The target is an SMI1/KNR4 family protein from Lachnospiraceae: MLISKYVEDSTFEKISELEKKYDIVLCHDYKDFLMKYNGGETPKTNLSRGKVKTDIRRFYGFTEENQYSDLRFVLDGGLGEELISKFRLPIATNSFGDYFVIRVSEEKNGEISFIYHDNPQNEIIIAPNFKEFVSICKSEKIGHIRSIEERKKCLIEAGKGDKITQIKIDNWQKEIDKYAGMHQEEVIID

Our starting minibinder is: MRERLKERAERLEERGLVDNADAVADGLAQRVARYLGIDDPDDLAEVPEDELSAAADRIIDLYF

Here is the predicted structure of the unmutated complex.
């Protein structure tokens, strides 16, 4: 699995605060991941295990740059708050807002499951621990990010030049900006 | 059938909303099937095209 990690210099303290706040103990392999990477964006990453076939958009971390990447924000209401009350810590999400969760109860501590946000009663076991979960995630390198002009040229050559709207240009710019700062590295769990 | 959802996922990727069109197509198929009351996404192949397209449009509007 490749990740573009979040930058944080107080991750150890924030892990300790999380564990104290919810009266939980994170397993070693997930805690090691948080210490090394603090979550991150996982572009071009997917998982296939049994009937679960999905992309993985990001792993949550302790970051204030984007509230949708911040583990504390995910736990501060909605389904995330409900999940942690049942000793399921959200660790990652896909493009549909579903959750991968890690069990933080004494029983099956570290087990990974998948939860559809619109059917949270159907918990699907994915992996027995975080290290195995990471091993089944497959990533591709981002490669060349096409410029606005390259994207326009592609649509014009396809006879779709009239489909180029300011909204489409703005969305392309958001994508370009998002990937310009990403540096993929291999996730290594000790 | 998954190929038609793949084209929709590719358009989402072209718009910068997703970055893994193949995996998102699988996710769309699962949700379209559930919306239509179909247990197995592979059975979407039997759904009329107009009904499939309307369901896919609704699911895409919900998430994107």

All structures and outcomes here come from computation, not from experiment.

The first mutant carries p.Asp26Asn and p.Gly27Gln in the binder's second helix. Asp26 rests against the target's Lys53, while Gly27 only grazes that lysine and the target's Phe96. Here's what the pair does to this binder: it greatly raises predicted affinity. Both new residues hydrogen-bond to the backbone of target Lys53, and Gln27 lies against target Thr54 and Phe96. Filling the space beside glycine probably helps, though we can't divide the credit. This becomes our working design.

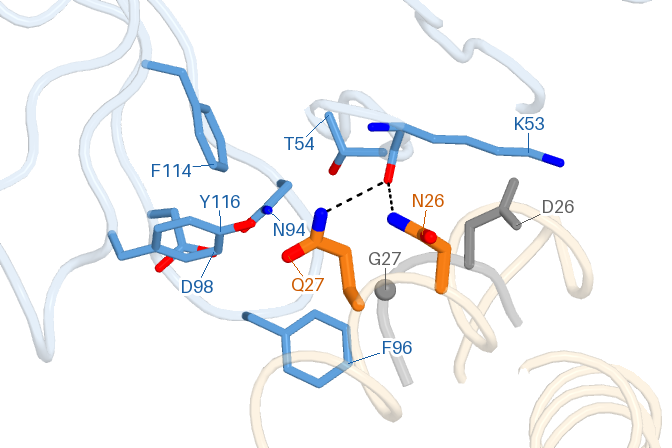
Here are p.Asp26Asn and p.Gly27Gln, old side chains gray and new ones orange, with target residues including Lys53, Thr54 and Phe96 in blue. The close-ups each come from a single predicted structure, whose polar contacts are dashed; the text follows the consensus of the predictions, so the two can differ.

Next come p.Val18Phe and p.Asn26Gly. Val18, in the loop before the second helix, brushes target Ser95, and Asn26 makes that new backbone bond. Here the mutations sharply lower predicted binding. No reliable bound arrangement emerges. Losing the amide, loosening the helix or crowding the loop could each be responsible.

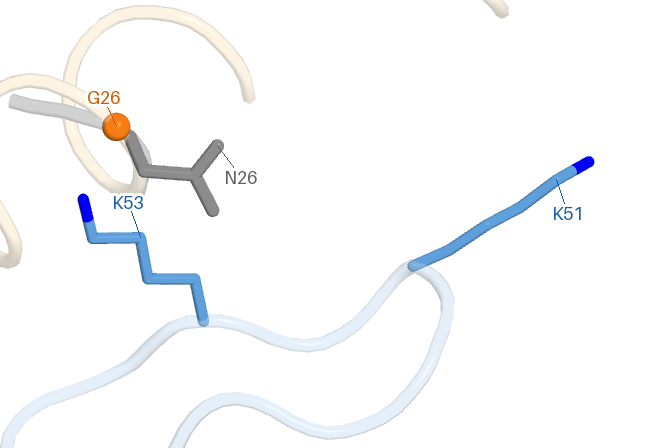
We see p.Asn26Gly overlaid on the earlier pose, near target Lys51 and Lys53.

In the same loop, take p.Gly16Gln and p.Asp19Gln. Gly16 grazes target Glu175. Asp19 sits against target Pro43 and Lys44, hydrogen-bonding to that lysine's backbone and to target Tyr179, despite the like charge of target Asp55 nearby. As for this mutant, it is predicted to bind far more loosely. It can't be placed with confidence, perhaps because the loop needs glycine's flexibility, aspartate's short reach, or both.

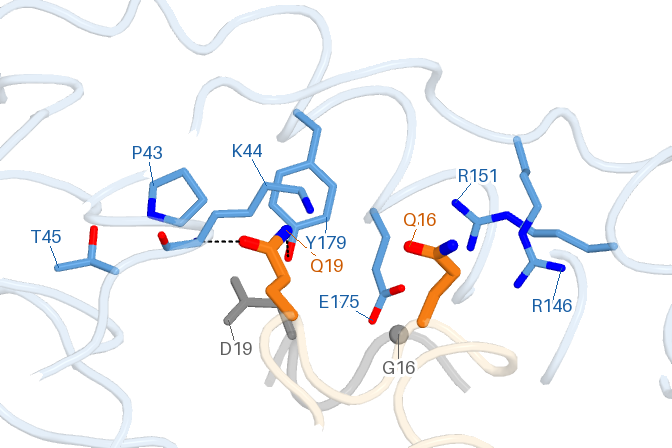
These are p.Gly16Gln and p.Asp19Gln, with target Pro43, Lys44, Glu175 and Tyr179.

Over in the fourth helix, p.Tyr63Phe removes the hydroxyl from a residue that touches target Phe96 and hydrogen-bonds to target His117. Its effect on binding: a probable large impairment. The ring still meets both residues, but the hydrogen bond goes, as do the bonds from binder Asn26 and Gln27 to the target's backbone. That polar link may help seat the whole binder.

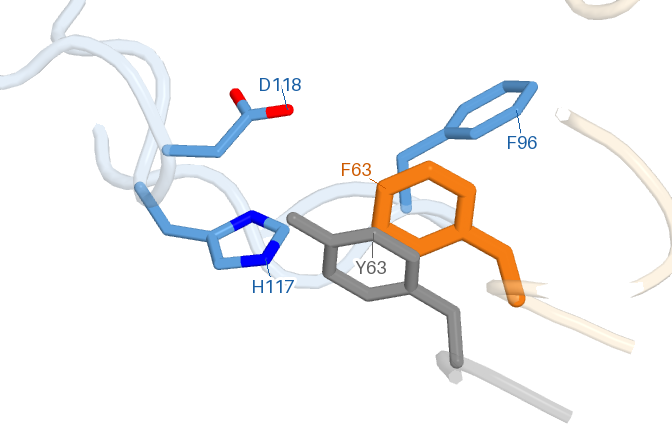
This is p.Tyr63Phe beside target Phe96, His117 and Asp118.

Now p.Gly16Pro alone replaces the loop glycine that skims target Glu175. Relative to the working design, it is likely very detrimental to binding. No convincing complex forms. Since glycine contributes so little contact, the loop plausibly needs a backbone shape that proline can't adopt.

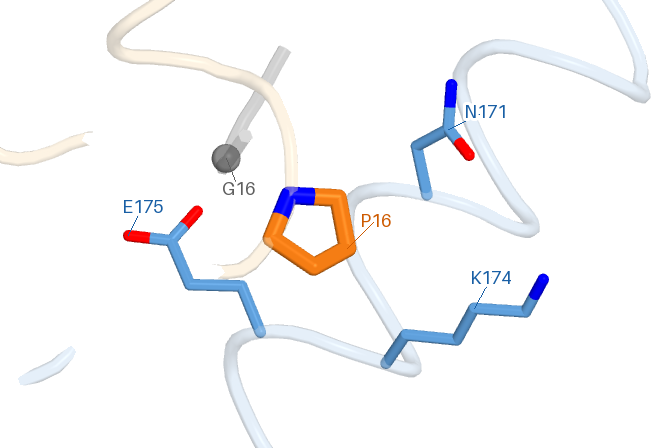
Here p.Gly16Pro is laid onto the earlier pose, near target Asn171, Lys174 and Glu175.

With p.Asp19Met and p.Gln27Val, we replace residues that bond to the target's backbone at Lys44 and Lys53, respectively. Here's what that does: it lowers predicted affinity. Met19 touches target Pro43 and Tyr179, and Val27 meets target Thr54 and Phe96, but both backbone bonds vanish, along with that of binder Asn26. Greasy contact apparently can't compensate, even with new hydrogen bonds from binder Gln30.

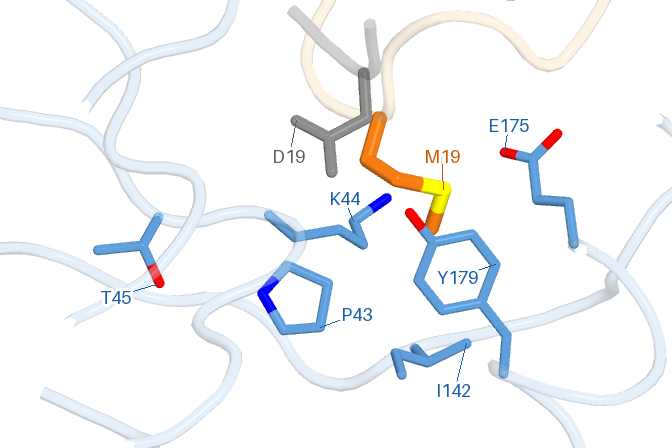
We see p.Asp19Met among target Pro43, Lys44 and Tyr179.

Then p.Gln27Asp shortens and charges the side chain lying between target Lys53, Thr54 and Phe96. Here the mutation lowers modelled binding steeply. There is no trustworthy pose to inspect, but aspartate may fall short of glutamine's contacts while bringing negative charge near target Asp98.

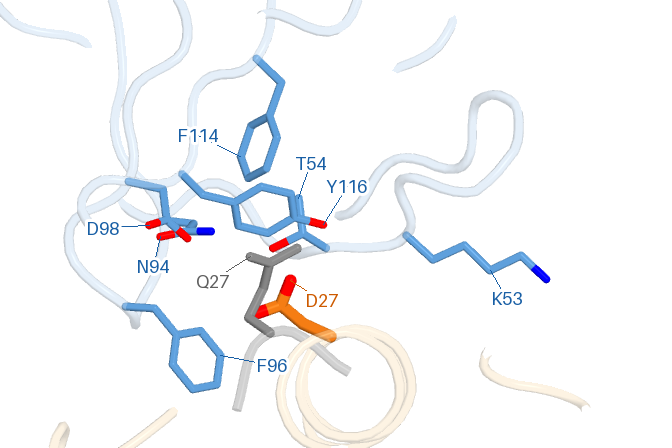
This is p.Gln27Asp with target Lys53, Thr54, Phe96 and Asp98.

Farther along the second helix are p.Arg31Lys and p.Arg34Leu. Arg31 leans on target Phe96 and Tyr116 and forms a salt bridge with target Asp98, while Arg34 pairs with target Asp118. As for this combination, it is expected to bind more loosely. Lys31 bridges both aspartates, whereas Leu34 touches Asp118 without offering a charge. Leucine seems a poor partner for this acidic patch, though the mutations aren't separated here.

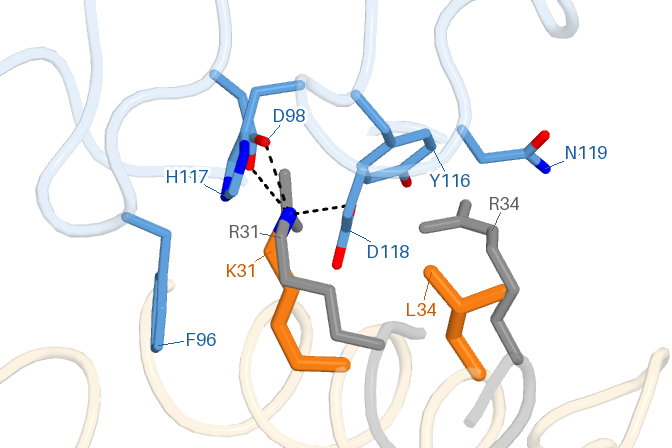
Here are p.Arg31Lys and p.Arg34Leu near target Phe96, Asp98 and Asp118.

In the first helix, p.Arg15Glu reverses the charge of a residue that scarcely reaches target Asn171. Its effect on binding: a probable improvement. Glu15 only brushes target Lys168, Asn171 and Trp172, but its binder neighbour Glu14 gains a salt bridge with Lys168. Swapping positive for negative presumably makes that lysine easier to approach. We carry Glu15 forward.

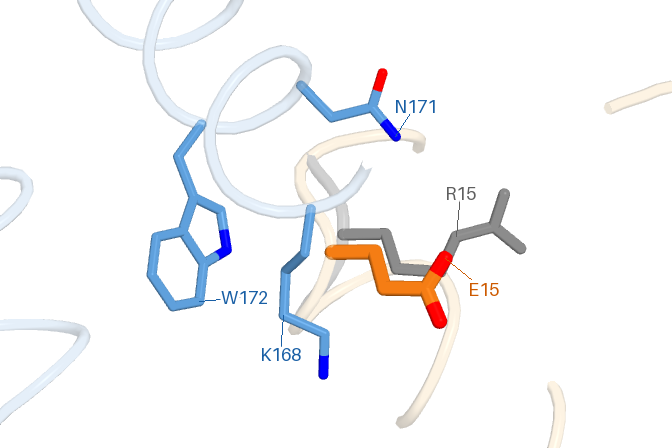
We see p.Arg15Glu with target Lys168, Asn171 and Trp172.

Back in the loop, p.Asp19Ile replaces the aspartate held against target Pro43 and Lys44. Compared with the working design, it is likely very harmful to binding. Ile19 hardly reaches target Lys44 and Arg57, the binder shifts, and its Glu14 loses the bonds to target Lys168 and Trp172. Aspartate's bond to the target's backbone appears to anchor this region.

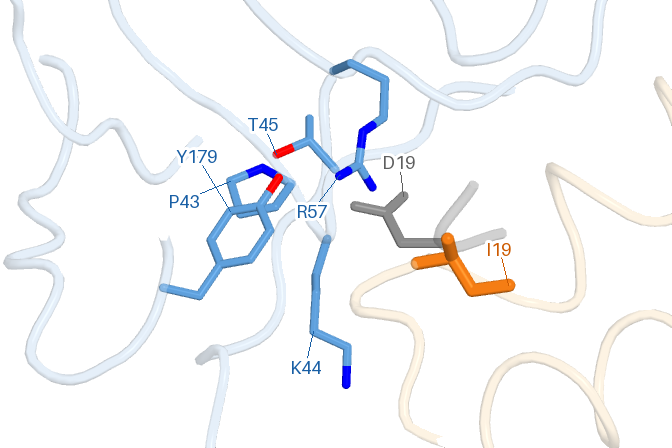
This is p.Asp19Ile near target Pro43, Lys44 and Arg57.

Now p.Arg31Lys comes with p.Asp39Pro. Arg31 contacts target Phe96, Tyr116 and Asp98, while Asp39, in a loop, has no lasting target contact. Here's what these do: they leave predicted affinity about unchanged. Lys31 again bridges target Asp98 and Asp118, binder Arg34 gains contacts, and Pro39 stays clear. Losing the contact with target Tyr116 may offset the gains. We keep the working design as it is.

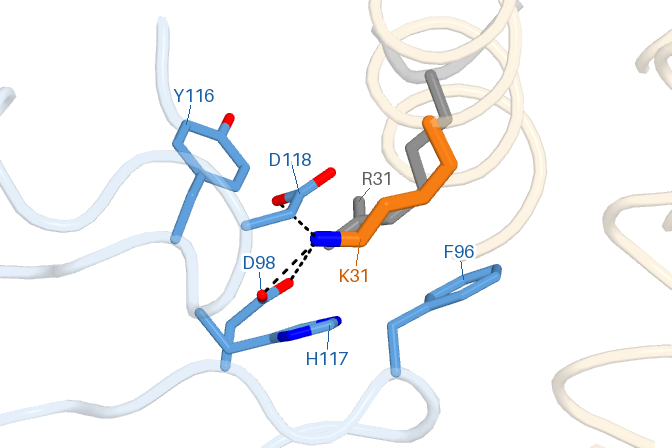
Here p.Arg31Lys appears with target Phe96, Asp98, Tyr116 and Asp118.

Consider p.Val18Lys and p.Gln30Ser. Val18 skims target Ser95 and Glu175 from the loop, and Gln30 rests on target Tyr116 from the second helix. Here the pair greatly lowers computed binding. No dependable complex emerges. Serine may be too short to reach the tyrosine, or the loop may not accommodate a residue longer than valine.

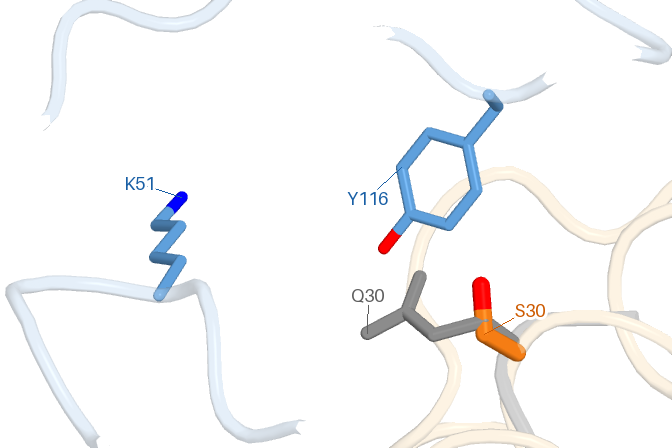
We see p.Gln30Ser superimposed on the earlier pose, beside target Lys51 and Tyr116.

Next are p.Leu17Ile and p.Tyr63His. Loop residue Leu17 grazes target Arg57 and Asn171, and Tyr63 meets target Phe96 and His117. As for this mutant, it is predicted to bind less tightly. His63 keeps tyrosine's contacts, hydrogen bond included, while Ile17 brushes only Arg57 and binder Asn26 loses its bond to the target's backbone. The contacts don't reveal which mutation is responsible.

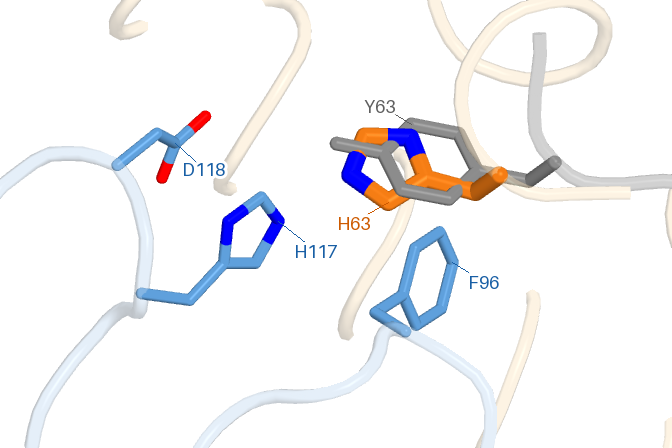
This is p.Tyr63His beside target Phe96, His117 and Asp118.

In the second helix, we pair p.Arg31Lys with p.Tyr35Glu. Arg31 still meets target Phe96, Tyr116 and Asp98, and Tyr35 has no stable target contact. Their effect on binding: a probable improvement. Lys31 bridges target Asp98 and Asp118, and binder Glu14, Glu15 and Arg34 settle against target Leu155, Lys168 and Asp118, respectively. Since Lys31 brings no gain alongside Pro39, Glu35 may contribute, but it makes no steady contact that would explain how. Both mutations join the working design.

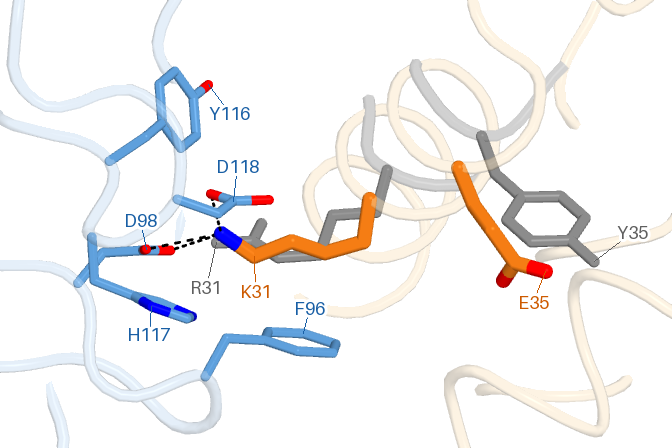
Here are p.Arg31Lys and p.Tyr35Glu, with target Phe96, Asp98 and Asp118.

Then p.Asp39Pro, in a loop, and p.Arg58Lys, in the fourth helix, replace residues with no persistent target contact. Relative to the working design, they are likely neutral for binding. Neither new residue engages the target, which probably explains the result, and neither is kept.

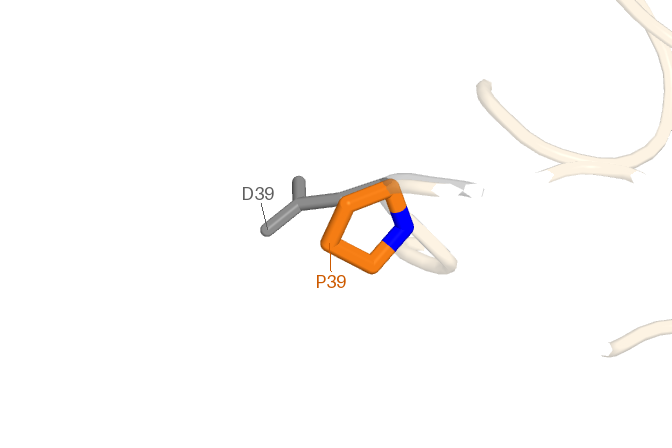
We see p.Asp39Pro, with no target residue near enough to draw.

At the binder's tail, p.Phe64Asp replaces a ring lying against target Ser95 and Phe96. Here's what it does: it drastically lowers predicted affinity. The binder has no well-defined placement, plausibly because a small, charged side chain can't cover that aromatic surface.

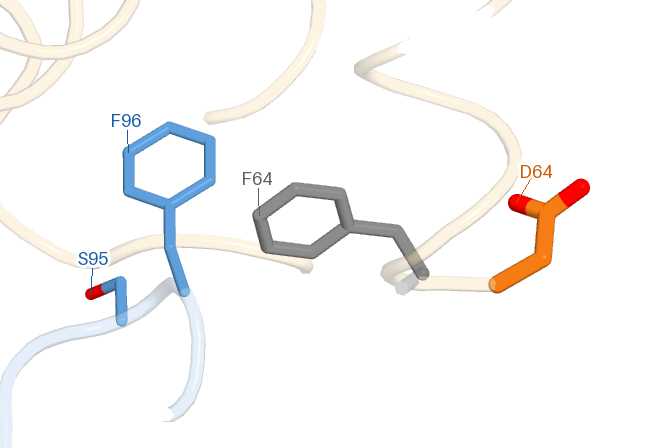
This is p.Phe64Asp beside target Ser95 and Phe96.

Now take p.Glu15Ile and p.Arg34Lys. Glu15 rests on target Lys168, while Arg34 touches target Asn119 and pairs with target Asp118. Here the mutations lower predicted binding by a wide margin. Ile15 nestles against target Cys154, Leu155 and Trp172 and gains hydrogen bonds through its backbone. But binder Glu14 loses its salt bridge to Lys168, and Lys34 trades the salt bridge with Asp118 for a bond to its backbone. The lost charge pairs seem to outweigh the added packing.

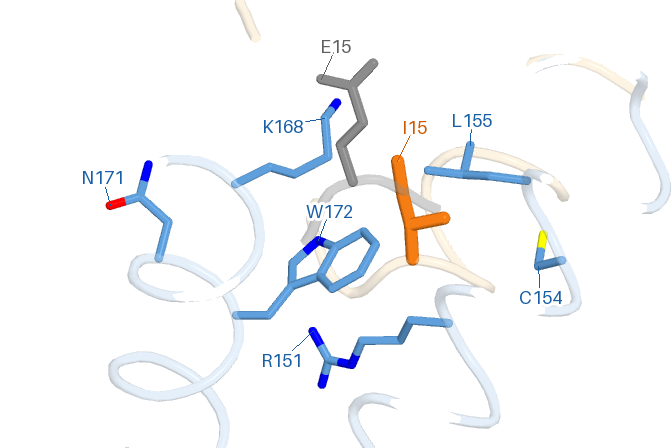
Here p.Glu15Ile appears among target Cys154, Leu155, Lys168 and Trp172.

The best design overall, predicted to bind far better than the start, carries p.Arg15Glu, p.Asp26Asn, p.Gly27Gln, p.Arg31Lys and p.Tyr35Glu: MRERLKERAERLEEEGLVDNADAVANQLAQKVARELGIDDPDDLAEVPEDELSAAADRIIDLYF

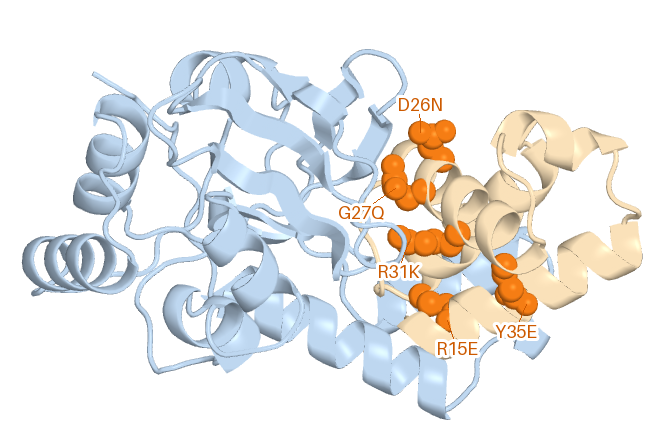
The whole final complex shows the target in pale blue, the binder in pale orange and the changed side chains as orange spheres.

So what does this target want? The predictions favor surrounding its Phe96 with binder Val24, Gln27, Leu28, Lys31, Tyr63 and Phe64, with the tyrosine also hydrogen-bonding to target His117. They favor polar side chains that reach the target's backbone: binder Asp19 to target Lys44, and the amides of binder Asn26 and Gln27 to target Lys53. They also favor complementary charge, with glutamates at binder positions 14 and 15 near target Lys168, and lysine or arginine at binder position 31, plus Arg34, facing target Asp98 and Asp118.

They argue against proline at binder position 16, hydrophobic replacements at 19, aspartate at 27 or 64, and removing the hydroxyl at 63. Binder Val18 and Gln30 look worth keeping too, though that evidence comes only from paired mutations. In these models, extra hydrophobic contact does not make up for losing a well-placed hydrogen bond or salt bridge.